Mutating a 63-residue minibinder against an Actinomycetaceae metal-binding protein

A tyrosine on one of the target's strands, with a leucine beside it and acidic residues nearby, marks the site examined here. The target is a metal-binding protein from Actinomycetaceae, possibly just one domain of it. All structures and binding effects below came from computation, not from experiment.

Target sequence: MAVTVSVASLPRQEGSSQPWVNDIPAPPEFGLELLKVPEGSPMHIDLLLQSVSEGVLVQGTADVHLVGQCARCLRDIEDAYREQITELVYYPERKAAFLEEGDEEVEESQEIVDDSFDLEAMLRDSIVPNLPFRPLCRPDCPGLCPECGERWDDLPEDHHHDHFDSRFDGLAALQAQMEADQMGADESEQDQA

Starting binder: MINEVISFTERERKKSRGIIRERGEHHIRKLKVLKRVAKYLPSESRPNFLLAVRIRQIQRLLN

The two are predicted to dock like this:
């Protein structure tokens, strides 16, 4: 784990609070295939750590830089992103007590270990699920021509492909249409029923 | 080139479907955390605001 936050100086008395504000470099592999926080890029973390009866309530924001590619046309994308953070990190004895009482939901929460919690895991858990799988360079991106793979934005308005003209596709496509059952000239018995 | 684009699109579609479902479950977990800590937040309107933010995030995920 690359980044842990110490709460050793935070009194456990309910109502105690401590700010935690730092710029930290982003870890590797932080994001999705098409949109991620670049490794080493600065992340501004602004947290308030508050002692509550169950443990430490962590509230605040994380500002990150996103880079990626348009899912439709593959242009480069850059954006700034602010995530809101609200998490509860349990004292081990409290988490154990809740589990004994049958509260299964606390099992997924972090607990304080060595007066610390894992900030990197918390950030990944907060940010990655909110990233779009298919980011767009603009909302109405037309993407790529399915026939040639060029960006519609880069093509002239009269761009087209004449799929039914054998002069452009060769004669095989026309022959296949004319003799779907016959000339497939010893075509295989593939399940192309 | 066209076949490579088609293959890339299909792979992303598969990943998106699985990840979208996992994200829904993840956001529900985060809403449950919000409910648990609501009593410690500064006002009743603040817990409702955070809940509304999460609902909008889930709605964006499903669209």
């Amino acid at each position: 784990m690359a980044v842990t936050v110490s709460v050793a100086s935070l009194p456990r008395q309910e109502g105690s609070s401590q700010p935690w504000v730092n710029d930290i470099p982003a870890p590797p592999e932080f994001g999705l295939e098409l949109l991620k926080v670049p490794e080493g890029s600065p992340m501004h973390i602004d947290l308030l750590l508050q002692s509550v009866s169950e443990g430490v309530l962590v509230q605040g924001t994380a500002d990150v830089h996103l880079v990626g590619q348009c899912a439709r046309c593959l242009r480069d994308i850059e954006d700034a992103y602010r995530e809101q953070i609200t998490e509860l990190v349990y004292y081990p004895e409290r988490k154990a007590a809740f589990l004994e009482e049958g509260d299964e939901e606390v099992e997924e929460s972090q607990e304080i270990v060595d007066d610390s919690f894992d900030l990197e895991a918390m950030l990944r858990d907060s940010i990655v699920p909110n990233l779009p799988f298919r980011p767009l360079c603009r909302p109405d991106c037309p993407g790529l021509c399915p026939e040639c793979g060029e960006r519609w934005d880069d093509l002239p308005e009269d761009h087209h492909h004449d799929h039914f003209d054998s002069r452009f596709d060769g004669l095989a496509a026309l022959q296949a249409q004319m003799e779907a059952d016959q000339m497939g000239a010893d075509e295989s018995e593939q399940d192309q029923a | 080139m066209i076949n490579e684009v088609i293959s890339f699109t299909e792979r992303e579609r598969k990943k998106s479907r699985g990840i979208i479902r996992e994200r829904g479950e993840h956001h529900i977990r985060k809403l449950k955390v919000l409910k648990r800590v609501a009593k410690y937040l500064p006002s009743e309107s603040r817990p409702n605001f955070l809940l509304a933010v999460r609902i909008r995030q889930i709605q964006r995920l499903l669209n």

The starting binder had three helices and met the target mainly through the second. Each round mutated the current lead, initially this starting binder, and was judged against it.

Round 1. E10Q removed a negative charge from helix 1, at a position with no stable contact to the target. Introduced into this binder, it was a predicted setback for binding and was dropped. The variant could not be placed reliably on the target, and the contacts offered no explanation.

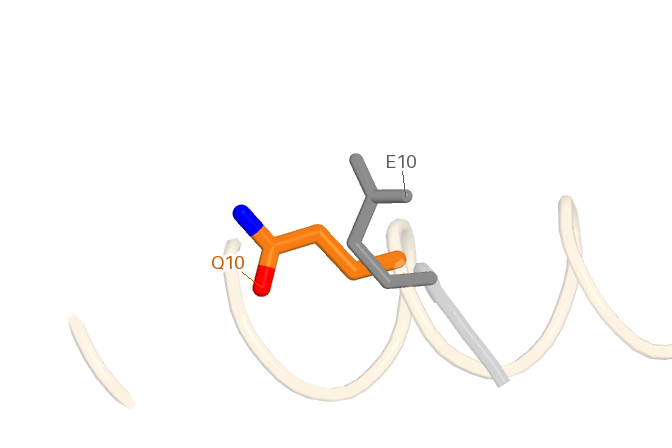
E10Q, with no target residue near enough to draw; close-ups show the old side chain in gray, the new one in orange and target residues in blue. The close-ups each come from a single predicted structure, whose polar contacts are dashed; the text counts only contacts that most of the models share.

Round 2. I19M and K39E changed helix 2, and Q57L changed helix 3. I19 had rested against the target's F133, K39 had formed a salt bridge with its E54, and Q57 had grazed its N130. Predicted binding fell far below that of the current lead, and the set was discarded. No dependable pose emerged. Facing E54 with another acid may have caused repulsion, though K39E was not tested alone.

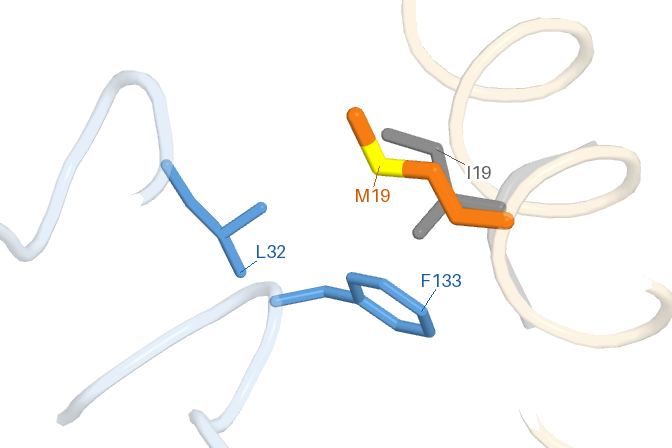
I19M beside target residues L32 and F133.

Round 3. K15L in helix 1 came with I20L and R36E in helix 2. K15 had paired with the target's E33, and I20 had touched its F133. R36 had lain against target L88 and Y90, hydrogen-bonding to Y90 and forming a salt bridge with D103. The variant behaved in the model as a severely compromised binder and was not kept. Its placement was uncertain. Removing the partners of two target acids, and putting a glutamate near one of them, was a plausible cause.

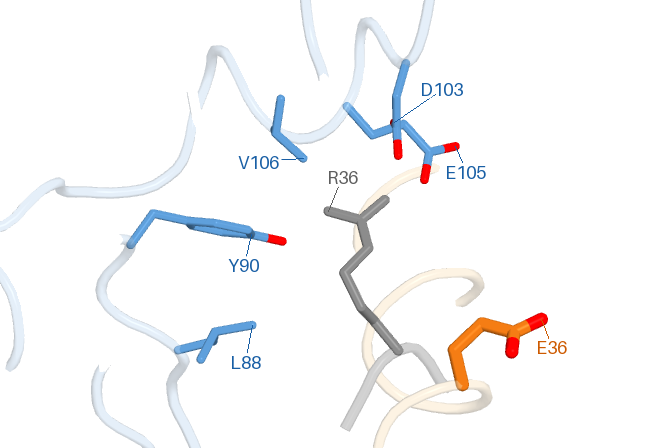
R36E with target residues L88, Y90, D103, E105 and V106.

Round 4. Q59N shortened an amide side chain in helix 3 that had no persistent contact with the target. Binding was predicted to be worse than the current lead's, which stayed in place. The model found no convincing pose, and no lost contact accounted for that.

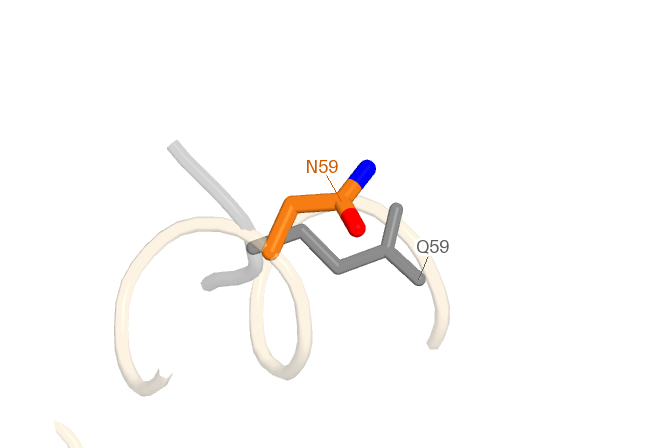
Q59N, with no target residue close enough to be drawn.

Round 5. I2Y, V33R and R54H altered one position in each helix. I2 had brushed the target's C148 and G149, V33 had lightly touched its T86, E87 and L88, and R54 had formed a salt bridge with its E83. The variant looked like a worse binder than the current lead in the prediction and was set aside. Its pose was unresolved. Arginine may have been too large for the space at position 33, or mostly uncharged histidine a poor partner for E83.

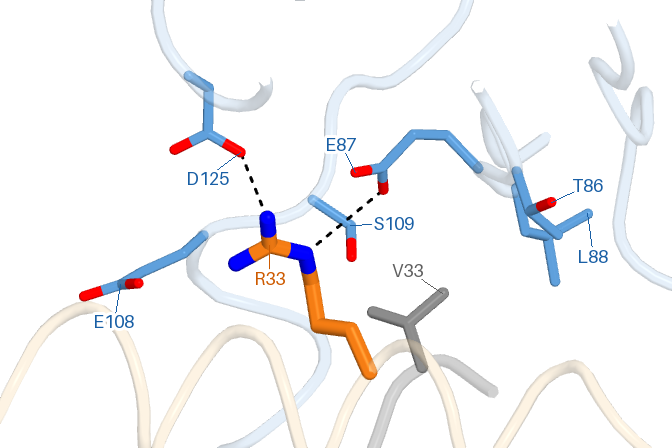
V33R among target residues T86, E87, L88, E108, S109 and D125.

Round 6. I55V trimmed one carbon from a helix 3 residue that made no regular contact with the target. The mutation was predicted to reduce affinity and was not retained. The variant had no trustworthy pose. Looser packing within the binder was conceivable, but the interface gave no reason.

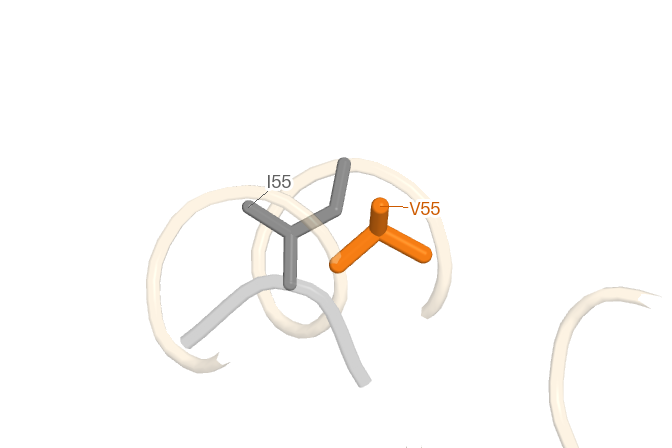
I55V, with no target residue in drawing range.

Round 7. K14E in helix 1, K35R in helix 2 and A52S in helix 3 replaced three residues that had no stable target contacts. Together they were a predicted improvement for binding, and the variant became the current lead. R35 formed a salt bridge with the target's E105, while E14 and S52 stayed out of contact. The pose shifted, so that binder R23 lost its packing against P129 and F133, and binder H26 its packing against D125. Arginine's reach and broad charged group may have suited E105, but the gain could not be assigned to any one mutation.

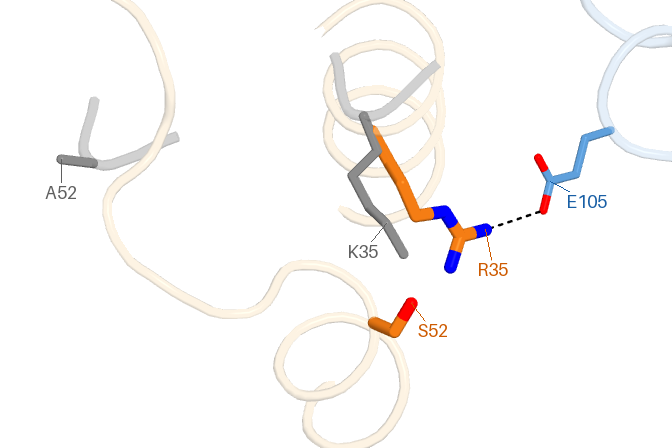
K35R and A52S, with target residue E105.

Round 8. E10Q was applied to the new lead, in which E10 again had no lasting contact with the target. Predicted binding was about level with the current lead, so E10 stayed. Q10 made no stable contact either. The contrast with round 1 suggested that the effect of this mutation depended on the rest of the binder, or that the earlier pose had been easier to unsettle.

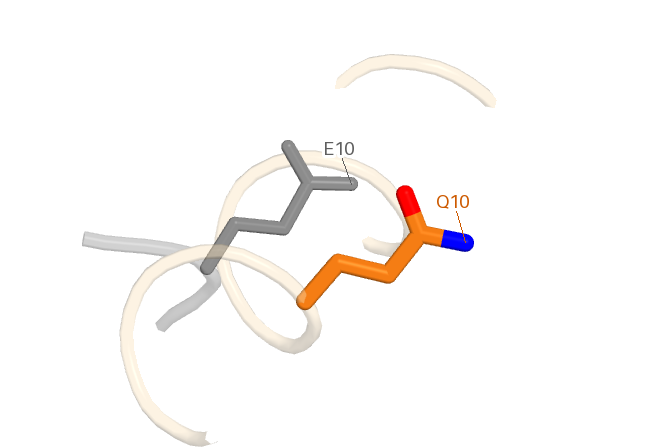
E10Q in the round 7 design, with no target residue near enough to show.

Round 9. R23Q, R36H and V37I all fell in helix 2. R23 had hydrogen-bonded to the target backbone at P129 and L131. R36 had contacted target L88 and Y90 and paired with D103 and E105, while V37 had nestled against L57 and L88. The variant was modelled as a badly compromised binder and was rejected. It could not be positioned with confidence. Glutamine and histidine probably lacked the reach and charge of the arginines, and isoleucine may have crowded the leucines, but these effects were not separated.

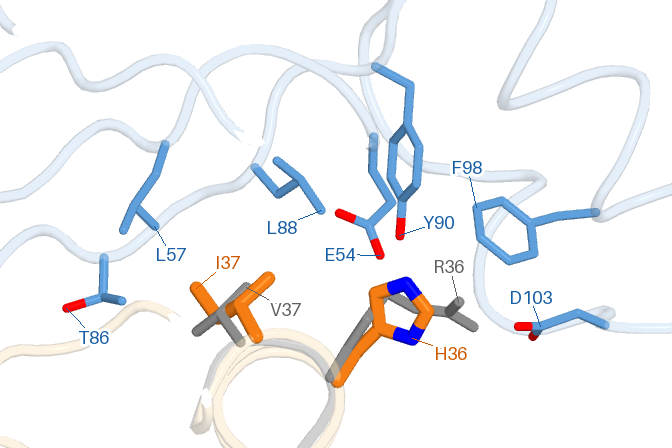
R36H and V37I with target residues E54, L57, T86, L88, Y90, F98 and D103.

Round 10. E12V exchanged an acid in helix 1 for a branched hydrophobic residue. E12 had sat near the target's E33 in the starting design but had no stable contact in the current lead. Computed binding was far worse than the lead's, and E12 was kept. No reliable pose was found, and the contacts did not explain why. Valine's low helix propensity might have contributed.

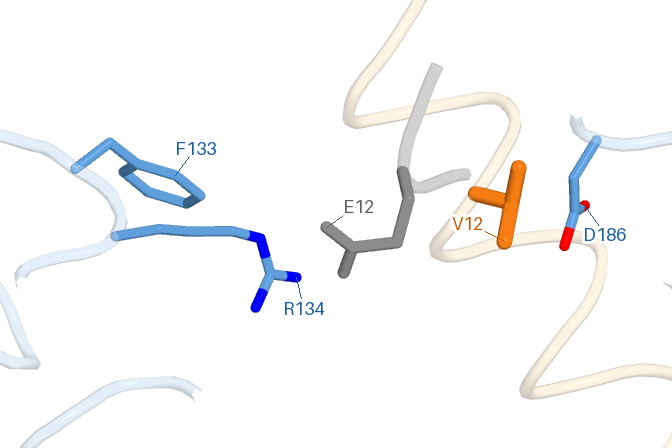
E12V with target residues F133, R134 and D186.

Round 11. E12D in helix 1 was combined with R23Y and R29L in helix 2. E12 had no regular target partner, R23 had bonded to the backbone of target P129 and L131, and R29 had paired with target E87 while lying against E108. The variant looked like a far worse binder in the model and went no further. Its position on the target remained uncertain. Tyrosine could hardly reproduce arginine's multiple hydrogen-bond donors, and leucine offered no charge to E87. Aspartate, like valine, is also a poorer helix former than glutamate, so any of the three might have mattered.

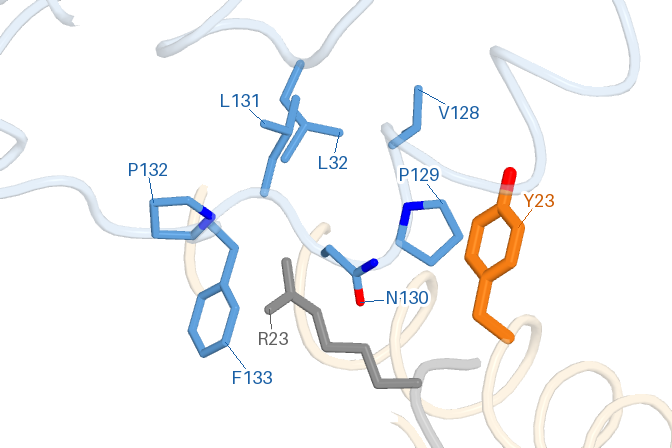
R23Y with target residues L32, V128, P129, N130, L131, P132 and F133.

Round 12. R13F changed a helix 1 residue without stable target contacts, and K30I and Y40F changed helix 2. K30 had formed a salt bridge with the target's E87. Y40 had leaned on target V52 and E54 and hydrogen-bonded to S53 and E54. The combination was predicted to be strongly affinity-reducing and was abandoned. No credible pose resulted. Losing the lysine charge and the tyrosine hydroxyl plausibly removed polar anchors, although neither loss was isolated.

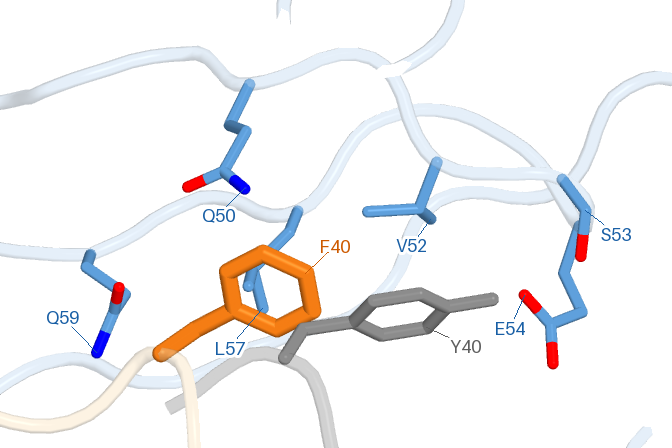
Y40F with target residues Q50, V52, S53, E54, L57 and Q59.

Round 13. V5S and E12K altered helix 1 residues with no consistent target contacts. With them, R36F replaced the arginine that touched the target's L88 and Y90 and paired with its D103 and E105. The three were a large predicted setback for binding, and the lead was unchanged. The model did not settle on a pose. Phenylalanine could supply bulk but neither salt bridge, a shortcoming likely shared by glutamate and histidine at this position. Position 12 had also changed, however, so the cause stayed ambiguous.

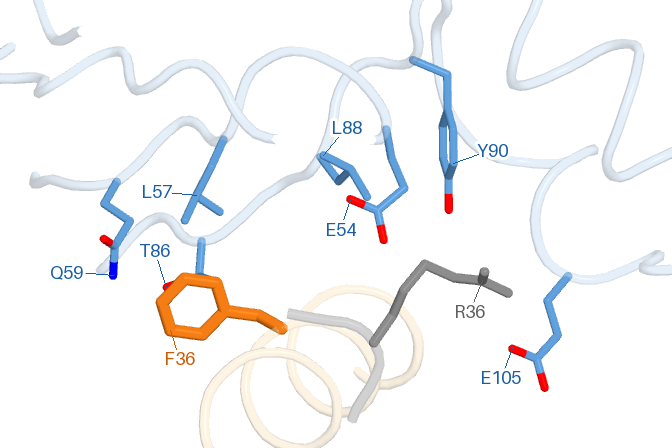
R36F with target residues E54, L57, Q59, T86, L88, Y90 and E105.

Round 14. N3D added a negative charge at the start of helix 1, where N3 had no stable target contact. Predicted binding rose far above that of the current lead, and the variant took its place. D3 itself stayed clear of the target. Elsewhere, binder R23 regained its packing against P129, H26 returned to D125, and R29 gained a salt bridge with D125, while R36 lost its packing against Y90. Aspartate near a helix N-terminus often stabilizes the helix, so the effect may have been indirect, but the contacts could not establish this.

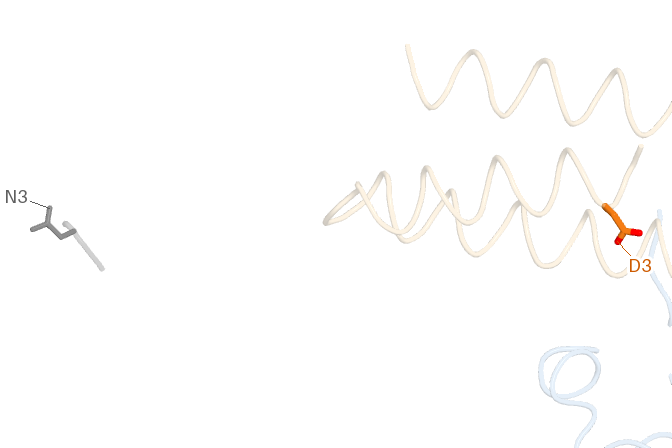
N3D, with no target residue close enough to appear.

Round 15. K30R kept the positive charge of a helix 2 lysine that had paired with the target's E87 and hydrogen-bonded to its S126. The variant behaved in the prediction as a heavily compromised binder, and K30 was retained. R30 paired with target E83 instead, and the pose shifted. Binder R36 regained packing against Y90 and K39 paired with E54, but the three contacts gained in round 14 disappeared. The larger side chain apparently drew the helix away from D125 and P129. Taken with K30I, this suggested that the position needed both lysine's charge and its shape.

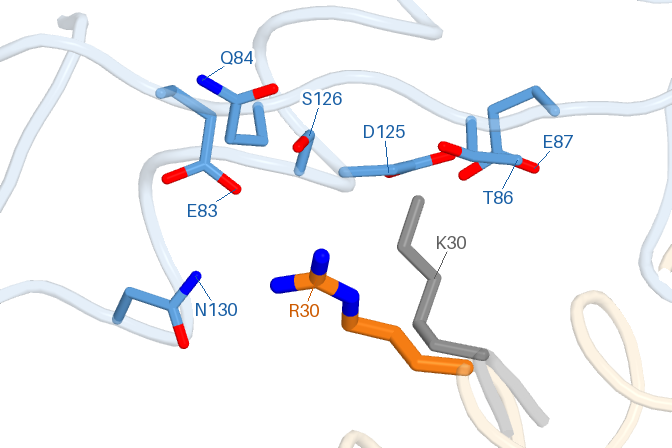
K30R with target residues E83, Q84, T86, E87, D125, S126 and N130.

The best design overall was the round 14 variant, carrying N3D, K14E, K35R and A52S. It was predicted to bind far better than the starting binder, with a confidently modelled interface.

Final binder: MIDEVISFTEREREKSRGIIRERGEHHIRKLKVLRRVAKYLPSESRPNFLLSVRIRQIQRLLN

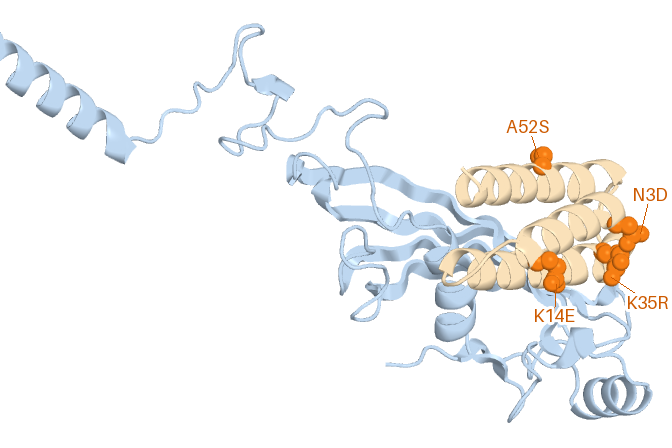
The final complex, with the target in pale blue, the binder in pale orange and side chains that differ from the start as orange spheres.

The predictions favored a second helix rich in positive charge, matched to the target's acids. That meant arginine at binder position 29 for E87 and D125, lysine at 30 for E87 and S126, arginine at 35 for E105, and arginine at 36 for D103, E105 and Y90. At one end, binder R23 bonded to the target backbone at P129 and L131, with H26 against D125 and P129. At the other, the small hydrophobic V37 met target L57 and L88, and Y40 offered a ring and hydrogen bonds to the target's V52–E54 loop. Helix 3 added R46, F49 and L50 around target Q84. Among these positions, only 30 was tested alone, so the other preferences rested on contacts and combined mutations.

Away from the interface, the predictions favored aspartate at binder position 3 and keeping E12, I55 and Q59. They argued against removing or reversing the positive charges of helix 2, against arginine at position 30, and against assuming that a residue without target contacts is free to change.